How does a small helical protein hold on to a surface that mixes oily and charged groups? This site, on the flagellar assembly protein T middle domain-containing protein of Undibacterium jejuense, sets leucines, isoleucines and prolines among acidic loop residues, and covering those charges means stripping away their water.

The target sequence is: MTFVSGFCAAQALIPARDSGRSVLLTGFAVAHPTQLIDIDDIALGFPRELARRLEQGQQFSVRSTPELLSFNWQLNPPTPKMLAQVAETYKARYVISGDVRNAGIRIQPLMFGLWEKKIRALDVEIYVYDAQAGTLIESFKFTGSATGDVLVGKDYSFDGEAFRFTPFGKAIDDLIEQSAQAISSRLIVRP

The starting minibinder, 65 residues long, is: QRRRERLEKLQEEFEEGFREFLNELWKKIDEEDDKELRDAYFEIMAEYVRYRRRVVKLFRRLLRR

Predicted complex (target, then binder):
């Protein structure tokens, strides 16, 4: 038996629900990787969890392909031809990509500078394409924030339960749910 | 602190090179009409993204010290 390398497309052969609701999530770009020293693999974990949330509603056949990292890195939208080639190769109608724009910590003075509050925000831009039509359906901007103990441990992974219990982990979880609801609502009304 | 700054700058240089190559690879995919070559370009992208992931993990470890 000959293995065909590079075969993310082998997962693309799994039948959609035959409703035109097949969705592919790419890996997310990260604009400032040094802001994420304390979180492993957010560029992979965020879209994977988003895919899981989208699929839980049972309206979509959803697949995450983290090795396809393309659409926000150059700050240019993909061409219709590029989208069509992705759709054909991965057997998907919709392609969702994203960009983690900011995950930094800032200090906010309180009480006229007598106290300080640490705030960490995650800014994510998510782009939803009809890849077969070659069009952008919508771009979303989401922000989640947390205060207090906003650093996570060196050994935390994005998928780990310990991360999810941190204030920042909870904020990201809420952001993923918000993203899934907005995307699902936008796509479900389409023919 | 000066050590950290040098490592952060090196990481920025790496990420710029990664973005440049990825952009060129997407241009090749966009231009290529031969399906076999196009599939090979997607495979190269997957390996390059995996490689980048390993390098980023190394930078993360070095910057935590």
């Amino acid at each position: 038996m000959t293995f065909v390398s590079g075969f993310c497309a082998a997962q693309a052969l799994i039948p959609a629900r035959d409703s035109g609701r097949s969705v592919l999530l790419t890996g997310f770009a990260v604009a400032h990787p040094t802001q994420l020293i304390d979180i492993d693999d957010i560029a992979l974990g965020f879209p994977r969890e988003l895919a899981r949330r989208l699929e839980q509603g049972q309206q979509f056949s959803v697949r995450s392909t983290p090795e396809l990292l393309s659409f926000n890195w150059q700050l240019n939208p993909p061409t219709p031809k590029m989208l069509a080639q992705v759709a054909e190769t991965y057997k998907a109608r919709y392609v969702i990509s994203g960009d983690v724009r900011n995950a930094g910590i800032r200090i906010q003075p309180l009480m006229f500078g007598l106290w300080e509050k640490k705030i960490r925000a995650l800014d994510v831009e998510i782009y939803v394409y009809d890849a077969q039509a070659g069009t952008l359906i919508e771009s979303f901007k989401f922000t989640g924030s947390a205060t207090g103990d906003v650093l996570v441990g060196k050994d935390y992974s994005f998928d780990g339960e310990a991360f999810r219990f941190t204030p920042f982990g909870k904020a990201i979880d809420d952001l993923i749910e918000q993203s899934a609801q907005a995307i699902s609502s936008r796509l479900i009304v389409r023919p | 602190q000066r050590r950290r700054e040098r490592l952060e700058k090196l990481q920025e240089e790496f990420e710029e090179g990664f973005r440049e190559f990825l952009n060129e690879l997407w241009k090749k995919i966009d231009e290529e009409d031969d399906k076999e070559l196009r599939d090979a370009y997607f495979e190269i992208m997957a390996e390059y993204v995996r490689y980048r992931r390993r390098v980023v993990k190394l930078f993360r470890r070095l910057l935590r010290r």

All structures here are predicted, and every effect on binding is computed from them rather than measured. Each step alters the best design so far, called the parent.

Suppose F18S, A46Y, R52N and K57Q are present. In the parent, F18 rests on target L69, A46 meets target E67, R52 grazes target P33, and K57 forms a salt bridge with target D41. Would this be a poorer binder?

Yes, a poorer one is predicted, and the starting design stays. The variant cannot be placed reliably. Losing an aromatic contact or a charge pair could matter, as could crowding by tyrosine.

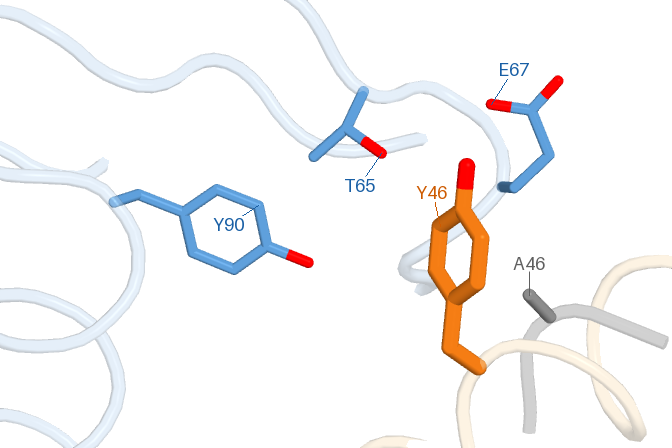
Binder change A46Y is shown with the old side chain gray, the new one orange, and target T65, E67 and Y90 blue. These views use one predicted model apiece and draw its polar contacts as dashes; the description keeps to bonds found in a majority of the models.

Binder Q11 only brushes target P33 and T34, while binder E43 has no lasting contact. Do Q11L and E43D hurt binding?

No, they are predicted to help, and both are carried forward. L11 lies against target P33, although binder R60 loses its hydrogen bond to the backbone of target L36. Leucine plausibly suits the nonpolar proline ring, but its effect cannot be separated from that of D43, which still makes no steady contact.

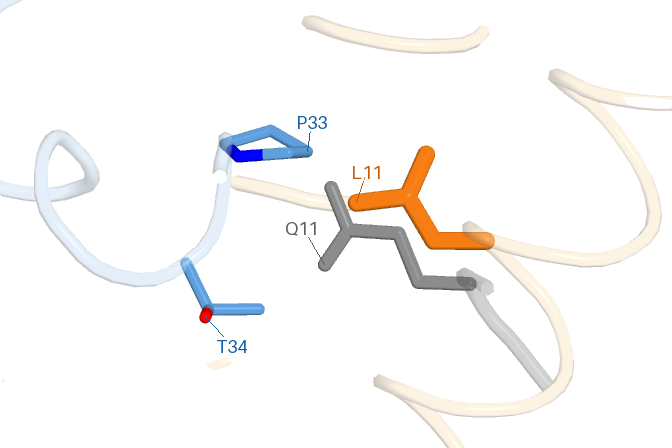
Binder change Q11L appears with target P33 and T34.

On the binder's first helix, L22 touches target L69; on its second, R38 leans on target Q85. Is the variant with L22F and R38Q worse at binding than the parent?

Yes, it is modelled as worse and is set aside. With no trustworthy placement, there are no contacts to show whether the larger ring or the lost charge is responsible.

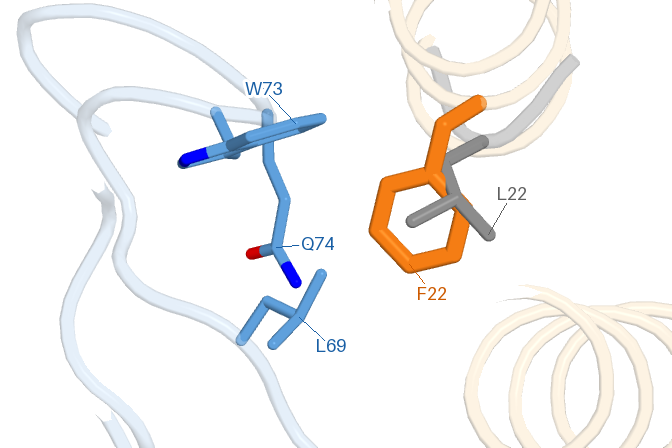
Binder change L22F appears with target L69, W73 and Q74.

Were the binder to carry E8L, M45L, V49L and L63I, how would it fare? In the parent, E8 touches target T34, M45 target L68, V49 target E67 and L69, and L63 target I37.

Far worse, by prediction, so the parent stays. No dependable bound arrangement emerges. The swaps at 45, 49 and 63 all remain hydrophobic, so shape may matter there, though E8L could also be at fault.

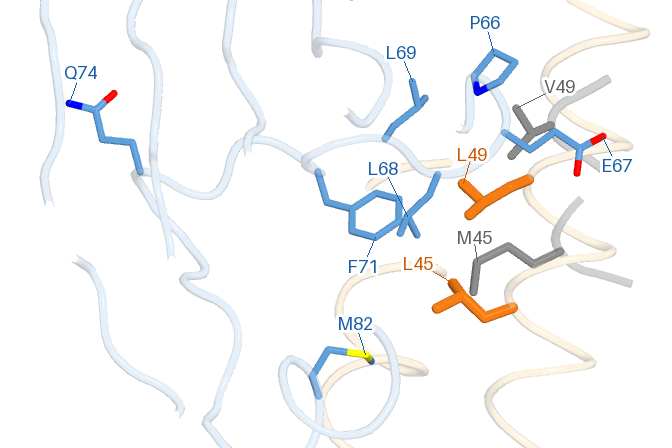
Binder changes V49L and M45L appear with target residues including E67, L68 and L69.

Binder R52, on the second helix, has no steady partner on the target. Does R52F do anything to binding at all?

Yes, it weakens predicted binding and is dropped. F52 finds no partner either. Elsewhere, binder L22 reaches target F71, and binder R53 hydrogen-bonds to the backbone of target P66. These gains do not explain the decline.

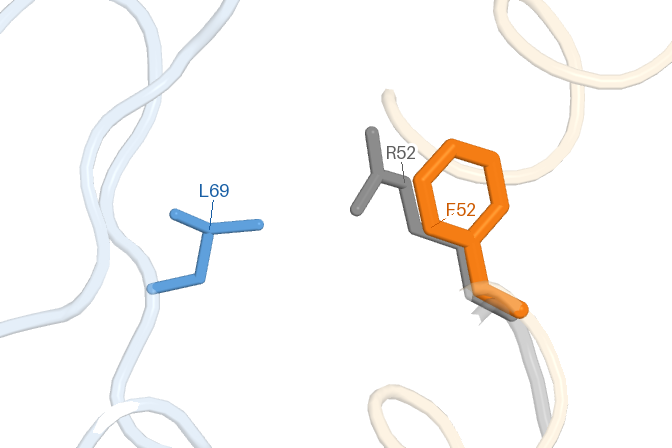
Binder change R52F appears with target L69.

Does L22F alone, replacing the leucine that rests on target L69, make the association less stable?

Yes, the computed association is less stable, and leucine stays. F22 still touches target L69 but adds no new partner. The broad, rigid ring probably fits this spot less well than a smaller aliphatic side chain.

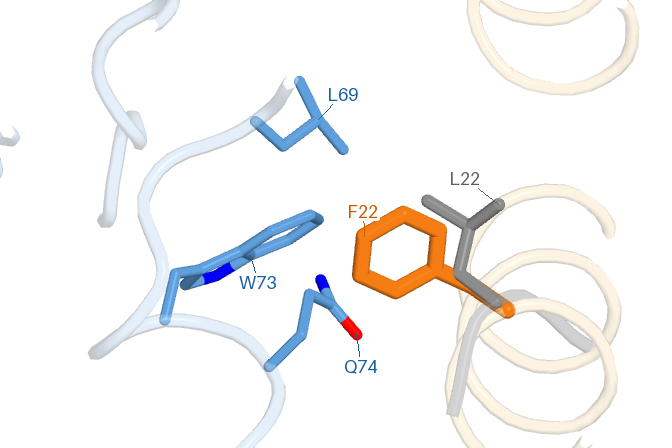
Binder change L22F is drawn beside target L69, W73 and Q74.

Suppose D30T and M45Q are present. Binder D30 makes a backbone hydrogen bond with target K81 and touches target M82, while binder M45 covers target L68. Would binding be poorer?

Yes, it is predicted to be far poorer, and neither change is kept. The binding geometry is uncertain. A polar amide may be a bad partner for leucine, and threonine removes a negative charge near a target lysine; either could contribute.

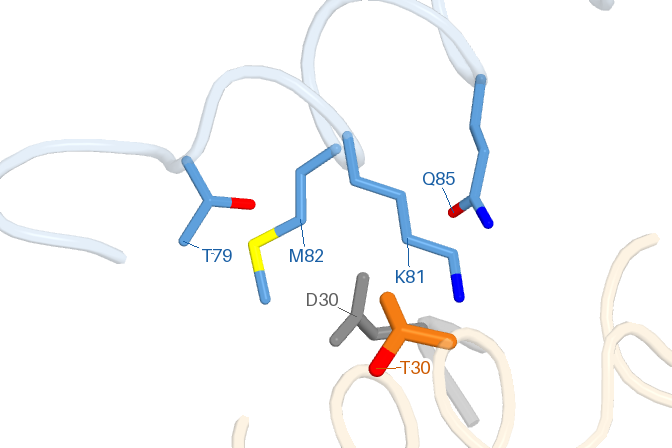
Binder change D30T is laid onto the parent's pose beside target T79, K81, M82 and Q85.

In the parent, neither E15 nor R19 of the first helix keeps a contact with the target. Do E15H and R19K hurt binding?

No, the prediction is that they help, and both join the parent. H15 hydrogen-bonds to the backbone of target V30 and nestles against target P33 and F71. Binder K19, F18 and L22 now meet F71 too. The pair seems to gather a cluster around that target ring, with histidine offering both a flat face and a polar edge.

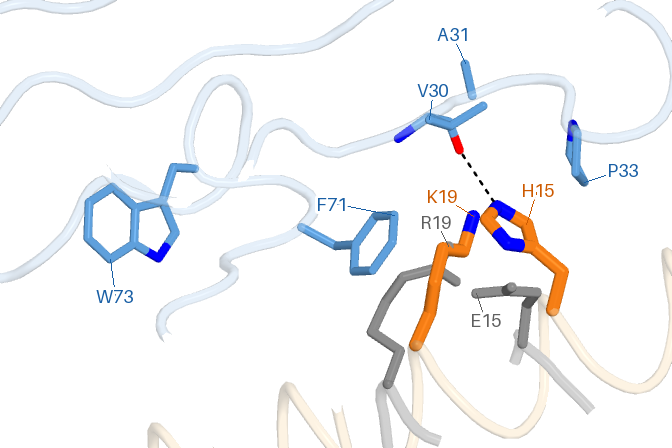
Binder changes E15H and R19K appear with target V30, A31, P33, F71 and W73.

Near the binder's end, R64 lies against target K154 and D155, forming a salt bridge with the latter. Is the R64M variant worse at binding than the parent?

No, it is computed to be better and becomes the parent. M64 fits against target I37, D38 and K154, and binder R60 gains a hydrogen bond to the backbone of target K154. Flexible nonpolar packing apparently outweighs the salt bridge, perhaps helped by removing a positive charge beside the lysine.

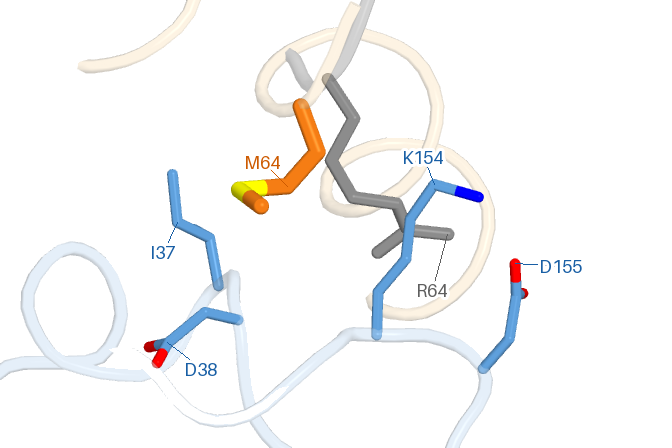
Binder change R64M appears with target I37, D38, K154 and D155.

Binder E12 touches target T34, binder N23 has no regular partner, and binder M45 and L63 cover target L68 and I37 respectively. How would a design carrying E12Q, N23I, M45R and L63T fare?

It is expected to bind far worse and is discarded. Its position on the target is unresolved. Putting charged or polar groups against hydrophobic target residues is a plausible cost, though no single change can be blamed.

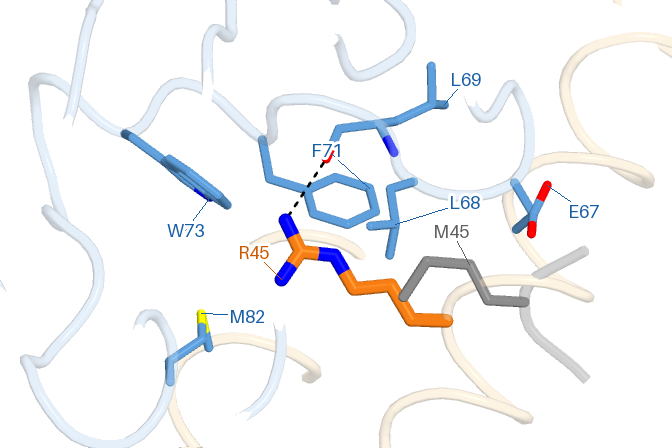
Binder change M45R appears with target residues including L68, L69 and M82.

Binder R38 rests on target Q85, and binder M64 on target I37, D38 and K154. Do R38V and M64R do anything to binding?

Yes, they greatly weaken it in the prediction, and the parent stands. No reliable complex emerges. Restoring arginine at 64 undoes an earlier gain, which probably explains part of the loss, but the valine may contribute in this setting.

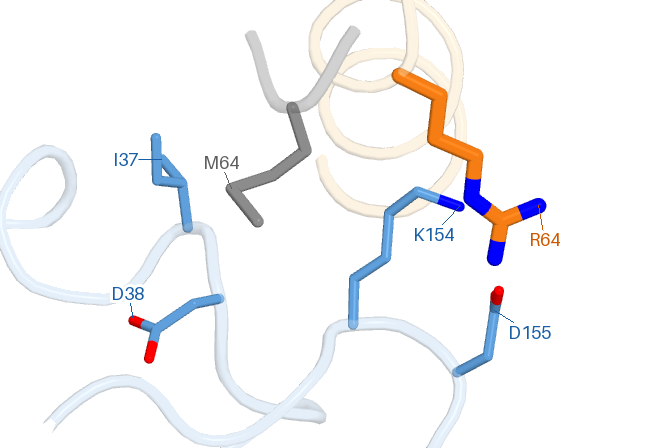
Binder change M64R is laid onto the parent's pose beside target I37, D38, K154 and D155.

Do L22I, R38V, Y51F and R60K make the association less stable? In the parent, L22 touches target L69, R38 touches target Q85, and Y51 has no persistent contact. Binder R60 hydrogen-bonds to the target backbone at I37, I39 and K154 and also lies against target D40.

No, the modelled association is more stable, and all four are kept. I22 meets target F71, V38 still touches target Q85, and F51 remains unengaged. K60 retains the packing on target I37 and the bond to target I39. Binder I29, D30 and E32 gain contacts with target Q85, T79 and K81 respectively. Closer seating in that region may explain the gain, and valine at 38 is evidently acceptable in this combination.

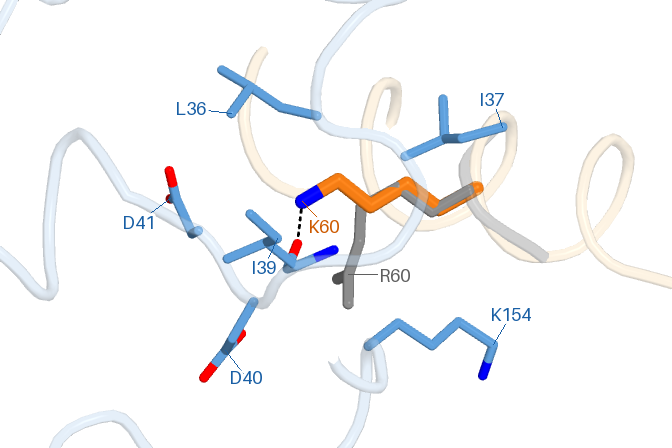
Binder change R60K appears with target residues including I37, I39, D40 and K154.

Suppose E32Y and R53M are present. In the binder's loop, E32 makes backbone hydrogen bonds with target K81 and Q85. Binder R53 forms salt bridges with target D41 and E67 and touches target L44. Would this be a poorer binder?

Yes, a far poorer one by prediction, so the parent is retained. Y32 keeps the bond to target K81, and M53 touches target D41 and L44 but cannot pair with their region's acids. The binder shifts: its E12 gains bonds to target H32 and T34, while its F18 and W26 lose their hold on the target's L68 and L69 stretch. Losing the arginine's anchoring is a likely cause, though it is not tested alone.

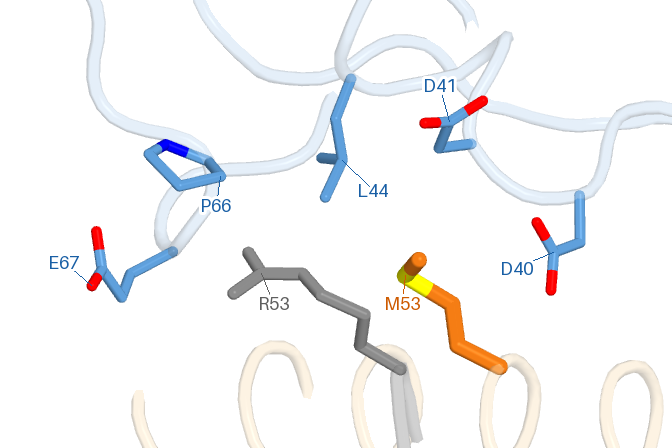
Binder change R53M appears with target D40, D41, L44, P66 and E67.

Binder N23 skims target F71, while binder K60 touches target I37 and bonds to the backbone of target I39. Do N23F and K60R hurt binding?

Yes, predicted binding suffers greatly, and both are dropped. F23 reaches target L75, and R60 touches target I37 and K154 without the backbone bond. The binder moves and, despite some new contacts, its F18 and W26 again slip off target L68 and L69. Arginine served at 60 in earlier parents, so the new ring may be what draws the binder out of place.

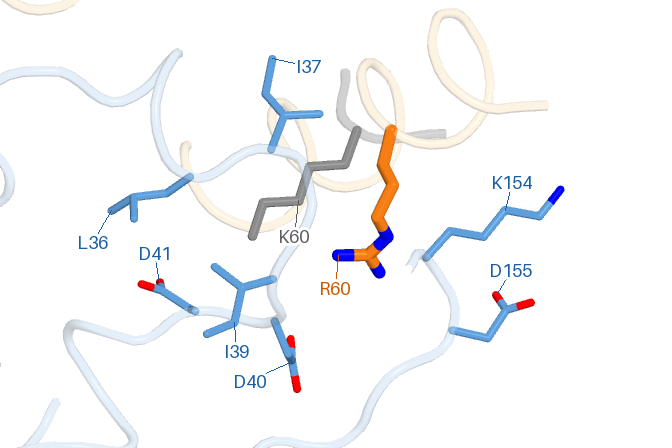
Binder change K60R appears with target residues including I37, I39 and K154.

Binder L11 lies on target P33 and T34, and binder F42 sits among target L68, Q85, V86, T89 and Y90. Is the variant with L11M and F42V worse than the parent?

Yes, its computed binding is far worse, and it is not kept. M11 retains only target P33, and V42 only target Y90. Binder W26 gains packing on target L69 but loses target L68 and W73. Valine is probably too small to fill the ring's place, although L11M may share the blame.

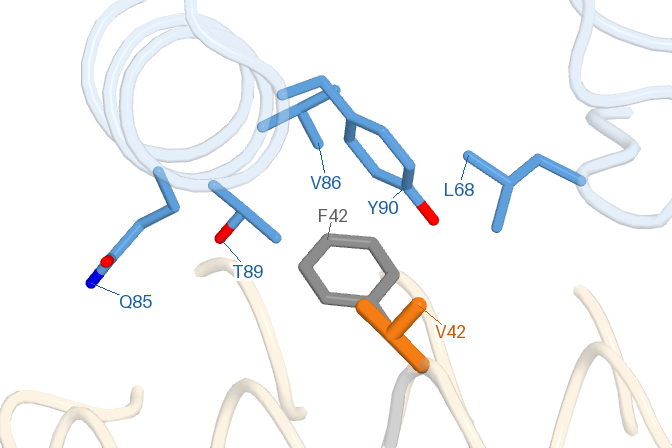
Binder change F42V appears with target L68, Q85, V86, T89 and Y90.

The best design overall carries Q11L, E15H, R19K, L22I, R38V, E43D, Y51F, R60K and R64M. It is predicted to bind far better than the start, with a confidently modelled interface.

Its sequence is: QRRRERLEKLLEEFHEGFKEFINELWKKIDEEDDKELVDAYFDIMAEYVRFRRRVVKLFKRLLMR

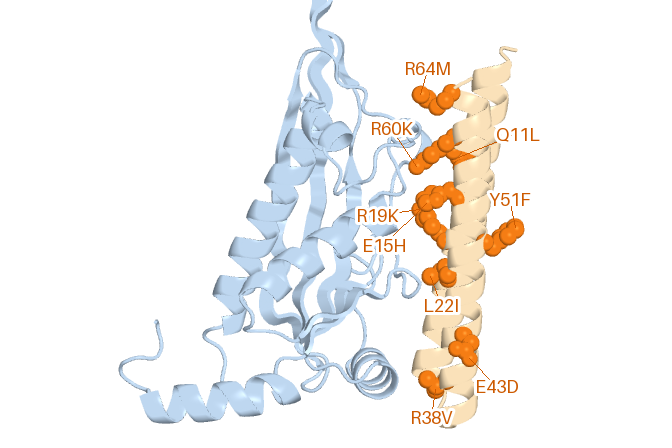
The final complex shows the target in pale blue and the binder in pale orange, with side chains that differ from the start as orange spheres.

The predictions favor a hydrophobic center, with large aromatics at binder 26 and 42 against target L68 and V86, supported by binder M45 and V49. Along the first helix, they favor L11 and H15 on target P33, with H15, F18, K19 and an aliphatic residue at 22 around target F71. Complementary charges flank this center: binder R50 and R53 pair with target E67, R53 also with target D41, and binder D33 with target K81. Near target I37, the preferred design has a backbone hydrogen-bond donor at binder 60, leucine at 63, and methionine rather than arginine at 64.

The predictions disfavor phenylalanine at binder 22 or 52, each tested alone. Less certainly, because the changes come in groups, they argue against shrinking binder F42, replacing M45, removing the charge of R53 or adding an aromatic ring at 23.